Antibody recognition of a polar surface on a 2Fe-2S protein

A protein surface that mixes acidic and basic side chains with a few small hydrophobic ones is difficult to bind, because every polar group that loses its water needs a suitable partner in return. The site considered here, on a 2Fe-2S iron-sulfur cluster-binding protein from Microbacteriaceae, poses this problem: its strands carry valine and leucine among arginine and glutamate, and its loops add several aspartates. The binder is an antibody Fv. All structures and binding outcomes described here are computed predictions, and none has been measured.

Target sequence: MTRIVYVLPDGAERLVEASDGESLMRAALQNDISEIVGECGGEMSCGTCHVYIDDAPDGIDPQSRDERELLDMVDSARPSSRLACQIAVRPELAGLCVRIADAQ

Starting Fv: VH: EVQLVQSGAEVKKPGESLKISCKGSGYTFTIKQIGWVRQMPGKGLEWMGIIYLSDSDTRYSPSFQGQVTISADKSITTAYLQWSSLKASDTAMYYCARWRPIIGLDYWGQGTLVTVSS VL: DIVMTQTPLSSPVTLGQPASISCRSSQSLDDGKSAIPPSWLQQRPGQPPRLLIYDLSTRASGVPDRFSGSGAGTDFTLKISRVEAEDVGVYYCMQTRYYPPTFGGGTKVEIK

Backbone model:
């Protein structure tokens, strides 16, 4: 289990004990953090699992070209933007702060 | 060691603008979020809001939304608290502190006393 | 907003005697799926606040072991097992479970 912190759009914080190997999107949904939408089920076609990660450790899954291209079409994207479905929980991510982007 | 150094005390008149600063430094710890807290004379602590230094994203307490502006300059690890038009009721001590997710405010600045009087 | 109610408002204590400070939230900070206990802050006279206790019972760096935290749900307690002169000041609880974060009204500890 790896401790992940989700910051909700209103600023509230949730501490999640996530199973290693599951995506950040899946861990949030399993812990009733419905502010992450994931409409495409993690297929990287909708961008609804958009988060900001400001202090990504070296062990975080890298951003693929497909992820980057999808995020380039999202108005709220920032250099810290990732898709939560594309990042697997690992022990190296302990304490990671994941800010949920505000859905439109 | 993490340190937060705030700008000096201010004496102002109602209607004047003001911008106070909070500069972080340290060898071992990165400061990523800075919160602001007001303490009116003889009163308790009040949460004002937070800024994420990476992208200047802010979250205000509902009581302070529209009353102040929180901003930052990431390149010098500095947050700011700003009023466009001070009121006498803004007389207070203002603290910045490092926000740690879940934990709250762990390292505090020394405070900036703002006095607003005719 | 979550109201954090501290009692007592003032706690005059003889040196070497215990002090106990209560903090009660207007809603449970534990909904069965997520719980974030309040943190405790100390503000000595003329000084900024400092973090004392977080994660219910974990002492911040440099905090002596005479300080302890406990509680659950809506009721939380900070205890000082033997009050020393340096413990004079105002103590605040702070909840971060719900937005916005809120502080208790403070408890003044003073030497009688």

Antibody residues are marked HC (heavy chain) or LC (light chain) and numbered sequentially along each chain; unmarked residues belong to the target. Each mutant is compared with the parent sequence, the highest-ranked design up to that point.

HC Y52F, in CDR-H2, ranks lower than the starting sequence. The tyrosine lies against target R99, whereas the phenylalanine mutant cannot be placed reliably on the target. The hydroxyl may suit these charged surroundings, although no hydrogen bond is modelled for it.

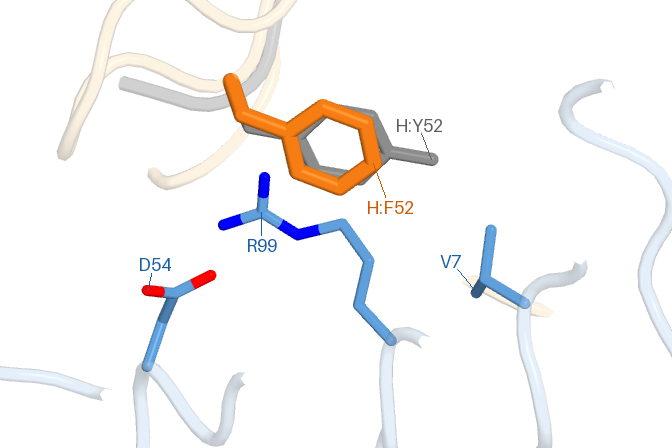
HC Y52F with target V7, D54 and R99, showing the old side chain in gray, the new one in orange and target residues in blue. These views use one predicted model apiece and draw its polar contacts as dashes; the text follows the consensus of the predictions, so the two can differ.

With LC R97Y, in CDR-L3, predicted binding is stronger. The arginine rests against target R14, bringing two positive charges together. Tyrosine keeps the packing without the charge and forms a backbone hydrogen bond to R14, so relief of repulsion is a likely reason for the gain. LC S34 also comes against R14, while HC R59 and LC K33 gain hydrogen bonds to the backbone of target L8 and Q30, respectively. This mutant becomes the parent sequence.

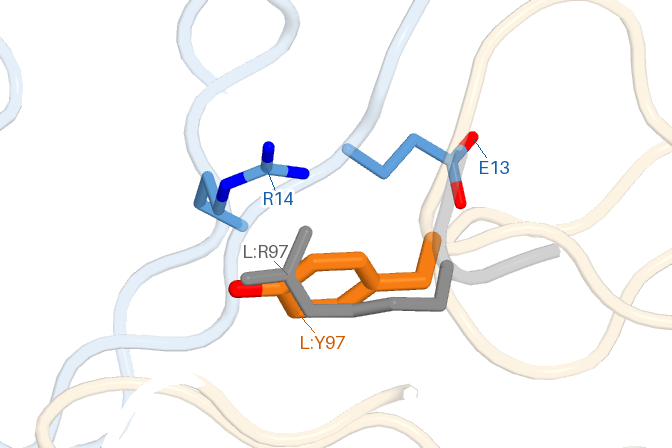
LC R97Y with target E13 and R14.

The mutant combining HC I102L with LC S34T/A35S is more likely to bind, by the model. In CDR-H3, HC L102 retains the contact with target V5 and the backbone hydrogen bond to E13, but no longer meets L15. In CDR-L1, LC T34 stays against R14 and reaches I33, giving up the serine's hydrogen bond to the L15 backbone. LC S35 now bonds to L15 main chain to main chain, where alanine only grazed it. Packing also appears between HC P101 and target V7, LC I36 and target L15, and LC T96 and target E13, while some heavy-chain contacts lapse. No single substitution can be credited, and all three are carried forward.

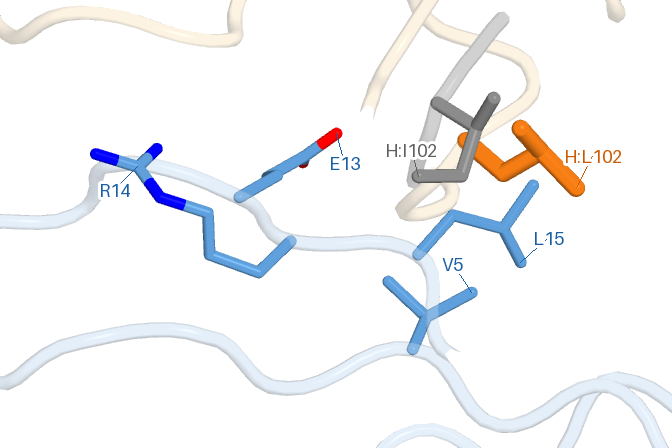
HC I102L with target V5, E13, R14 and L15.

HC L102E ranks far lower. The leucine sits against target V5, and with glutamate in its place the model finds no dependable binding arrangement. Stripping water from a carboxylate beside a valine, and near the acidic E13, is probably too costly.

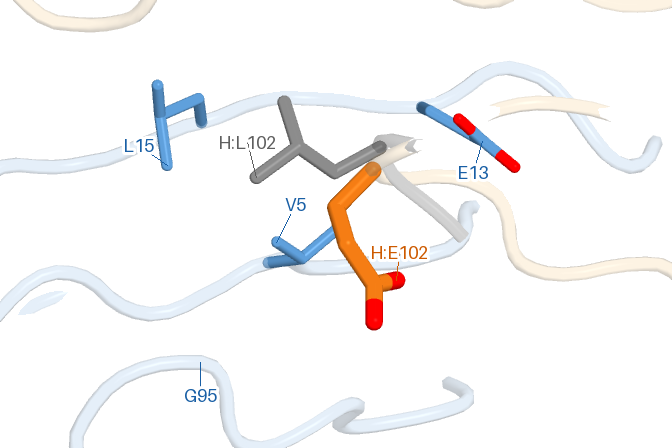
HC L102E laid onto the parent pose, with target V5, E13, L15 and G95.

Predicted binding is much weaker for HC S54H. The serine forms a hydrogen bond to target D54, which histidine abandons to lie against S80. The close approach of HC D55 to the like-charged target D54 also disappears, without rescuing the mutant. A small hydrogen-bond donor appears to fit here better than a ring.

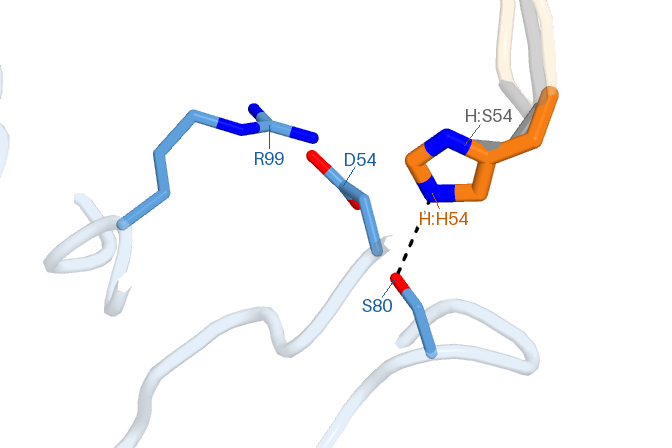
HC S54H with target D54, S80 and R99.

LC Y97F ranks lower than the parent sequence. Phenylalanine preserves both the packing and the backbone hydrogen bond with target R14, so its own contacts do not explain the result. The losses lie in CDR-L1, where LC T34 leaves target I33 and LC S35 loses its main-chain bond to L15. The tyrosine hydroxyl may indirectly help to position that loop.

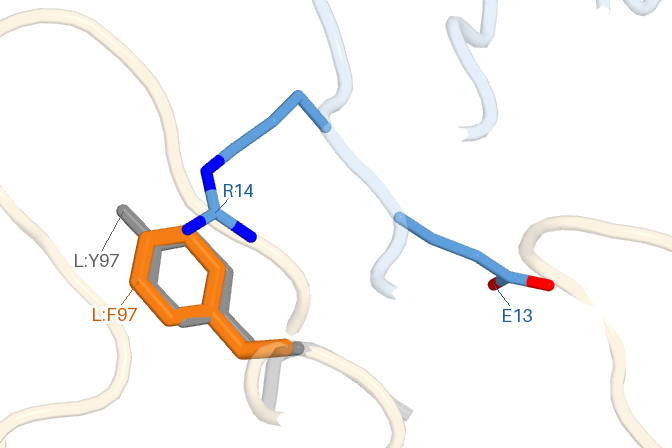
LC Y97F with target E13 and R14.

HC S54K together with LC S35Q/Y99N is far less likely to bind, by the model. In the parent sequence, the two serines form hydrogen bonds with target D54 and the L15 backbone, and LC Y99 covers target D10 and G11. No reliable complex is predicted for the mutant, so the loss cannot be traced to any one of these contacts.

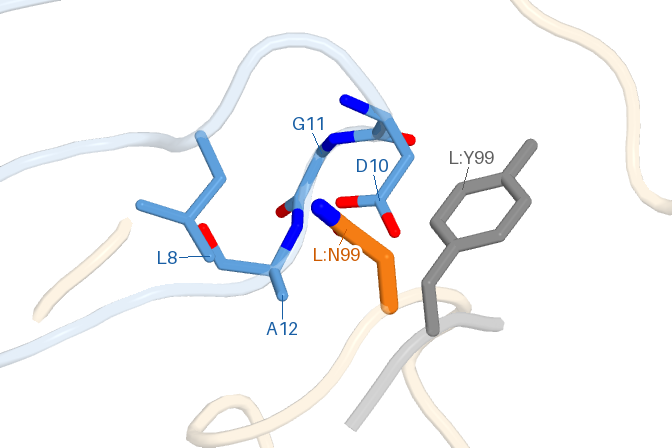
LC Y99N laid onto the parent pose, with target L8, D10, G11 and A12.

HC S54K/D57E with LC Y97D also ranks far lower. The replaced residues supply a hydrogen bond to target D54, salt bridges to R78 and R99, and packing against R14. Each new side chain is opposite in charge to those partners, yet the placement of the antibody becomes uncertain. Complementary charge seems insufficient when length and shape change too, though the individual effects cannot be separated.

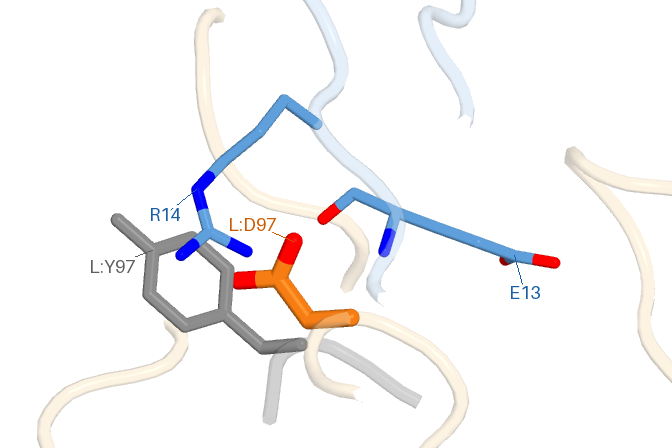
LC Y97D laid onto the parent pose, with target E13 and R14.

LC K33N weakens predicted binding. The lysine lies along target N31 and D32, forming a salt bridge with D32 and a hydrogen bond to the Q30 backbone. The shorter, neutral asparagine still touches N31, but offers D32 only a hydrogen bond and misses Q30, suggesting that both charge and reach matter. Elsewhere, HC L102 loses contact with target V5 and LC Y99 gains contact with A12.

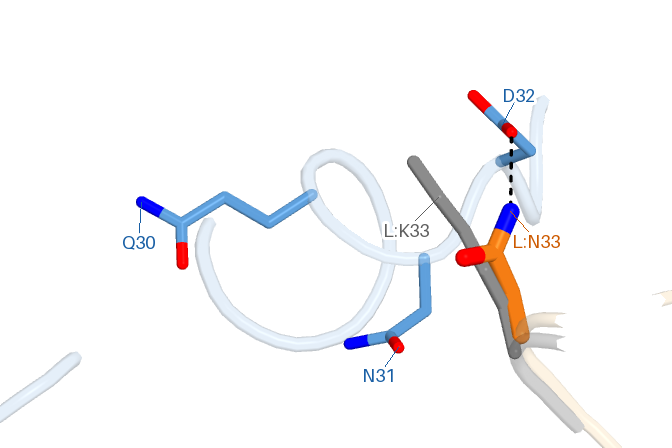
LC K33N with target Q30, N31 and D32.

The mutant LC S35V ranks lower. The serine's main-chain hydrogen bond to target L15 gives way to a glancing contact. Valine has the same backbone groups, so its branched side chain may disfavor the loop conformation that brings them into position.

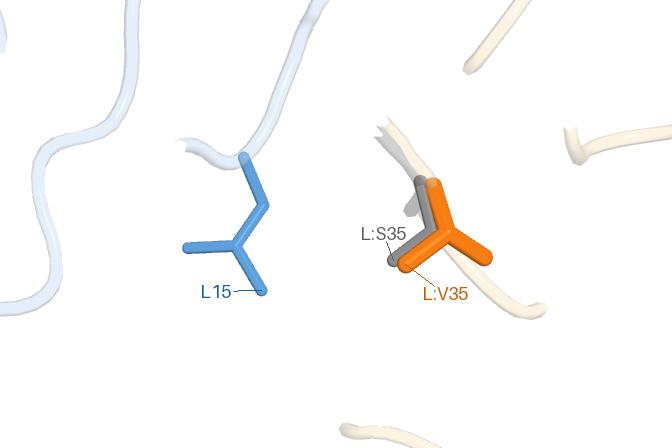
LC S35V with target L15.

For LC Y99F, predicted binding is stronger. Phenylalanine keeps the tyrosine's contacts with target D10 and G11 and extends them to A12, and HC D55 no longer crowds the like charge of target D54. A ring without a hydroxyl plausibly settles better on the surface left open by glycine and alanine. The substitution joins the parent sequence.

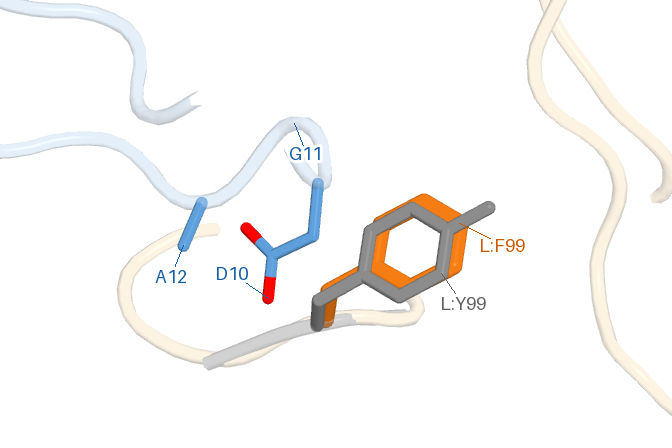
LC Y99F with target D10, G11 and A12.

LC Y97R, which restores the starting residue, ranks far lower. The tyrosine's packing and backbone hydrogen bond with target R14 are replaced by a close approach of two positive charges. Contacts with target V7, N31 and I33 are lost and the acidic pairing at HC D55 returns, although HC R59 gains packing against P9 and G11. The result supports the inference that repulsion from R14 penalizes arginine here.

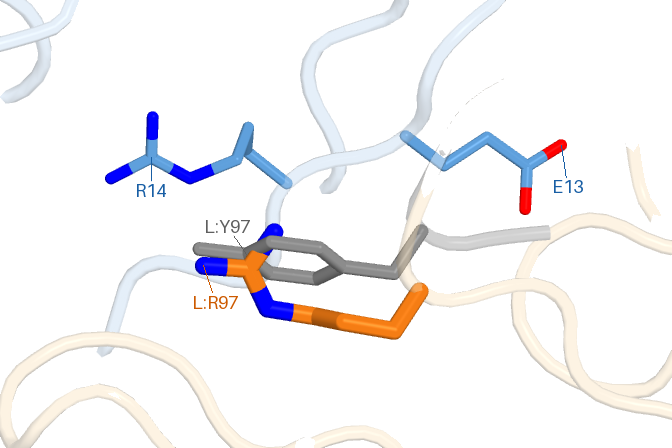
LC Y97R with target E13 and R14.

By the model, HC Y52Q/R59L with LC Y97K is much less likely to bind. It removes the rings that lie against target R99 and R14 and the arginine that bonds to the P9 backbone, and it yields no trustworthy complex. Lysine may be repelled by R14, but its share of the loss is not isolated.

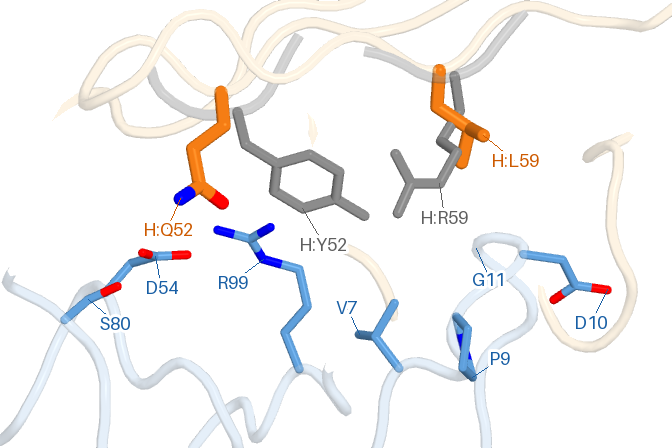
HC Y52Q/R59L laid onto the parent pose, with target V7, P9, D10, G11, D54, S80 and R99.

LC T96K gives weaker predicted binding. Both residues touch target E13 and pair with its main chain, but only threonine makes a further hydrogen bond to it. Lysine forms no salt bridge in exchange, perhaps because it is too long to place its charge where the hydroxyl sat.

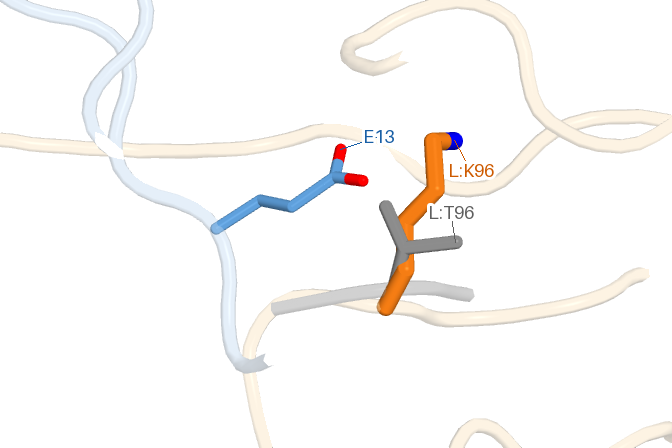
LC T96K with target E13.

LC S35Q, on its own, ranks lower than the parent sequence. Glutamine keeps the main-chain hydrogen bond to target L15, while HC P101 gains contact with V5 and LC Y97 gains a hydrogen bond to R14. These contacts do not account for the decline, and the bond to L15 is evidently not all that matters at this position.

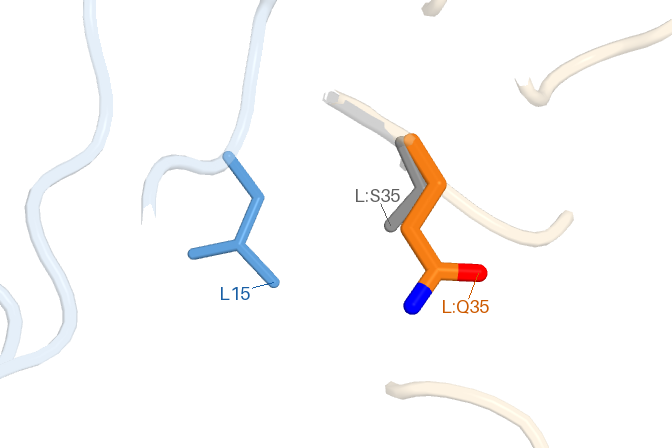
LC S35Q with target L15.

The best design overall carries HC I102L and LC S34T/A35S/R97Y/Y99F. It ranks far higher than the starting Fv, and its interface is predicted with confidence.

Final Fv: VH: EVQLVQSGAEVKKPGESLKISCKGSGYTFTIKQIGWVRQMPGKGLEWMGIIYLSDSDTRYSPSFQGQVTISADKSITTAYLQWSSLKASDTAMYYCARWRPLIGLDYWGQGTLVTVSS VL: DIVMTQTPLSSPVTLGQPASISCRSSQSLDDGKTSIPPSWLQQRPGQPPRLLIYDLSTRASGVPDRFSGSGAGTDFTLKISRVEAEDVGVYYCMQTYYFPPTFGGGTKVEIK

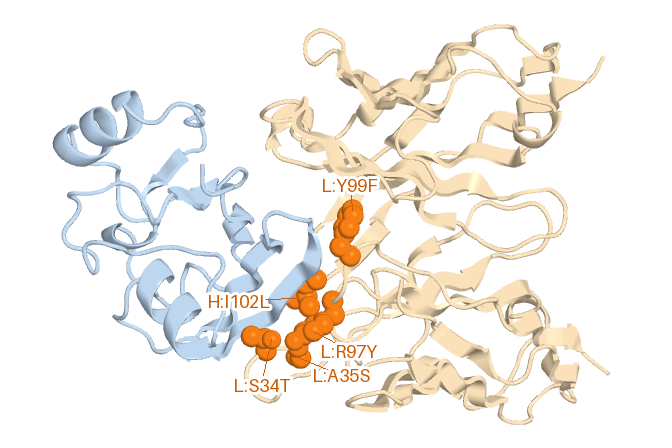
The final complex, with the target in pale blue, the binder in pale orange and the side chains that differ from the start as orange spheres.

The predictions favor a binder that follows the target strand from E13 to L15 with backbone hydrogen bonds, supplied by HC L102, LC T96, LC Y97 and LC S35, while HC W99 bonds to E13 and LC I36 lies along the strand. At LC 97, facing target R14, tyrosine is preferred to phenylalanine and arginine. Small hydroxyl-bearing residues suit LC 35 and LC 96. Nonpolar side chains belong at HC 101, against target V7 and C97, and at HC 102, against V5 and, in the final model, L15 as well. Phenylalanine is favored at LC 99, over target D10 to A12.

Around this center, the favored design pairs LC K33 with target D32, LC D55 with target R3, and HC D55 and HC D57 with the basic patch of target R78 and R99. It also keeps tyrosine at HC 52 against R99 and serine at HC 54 for the hydrogen bond to target D54. The predictions argue against a positive charge facing R14, a carboxylate beside V5, and larger side chains in place of the small hydrogen-bonding residues, even where the new charge would complement the target.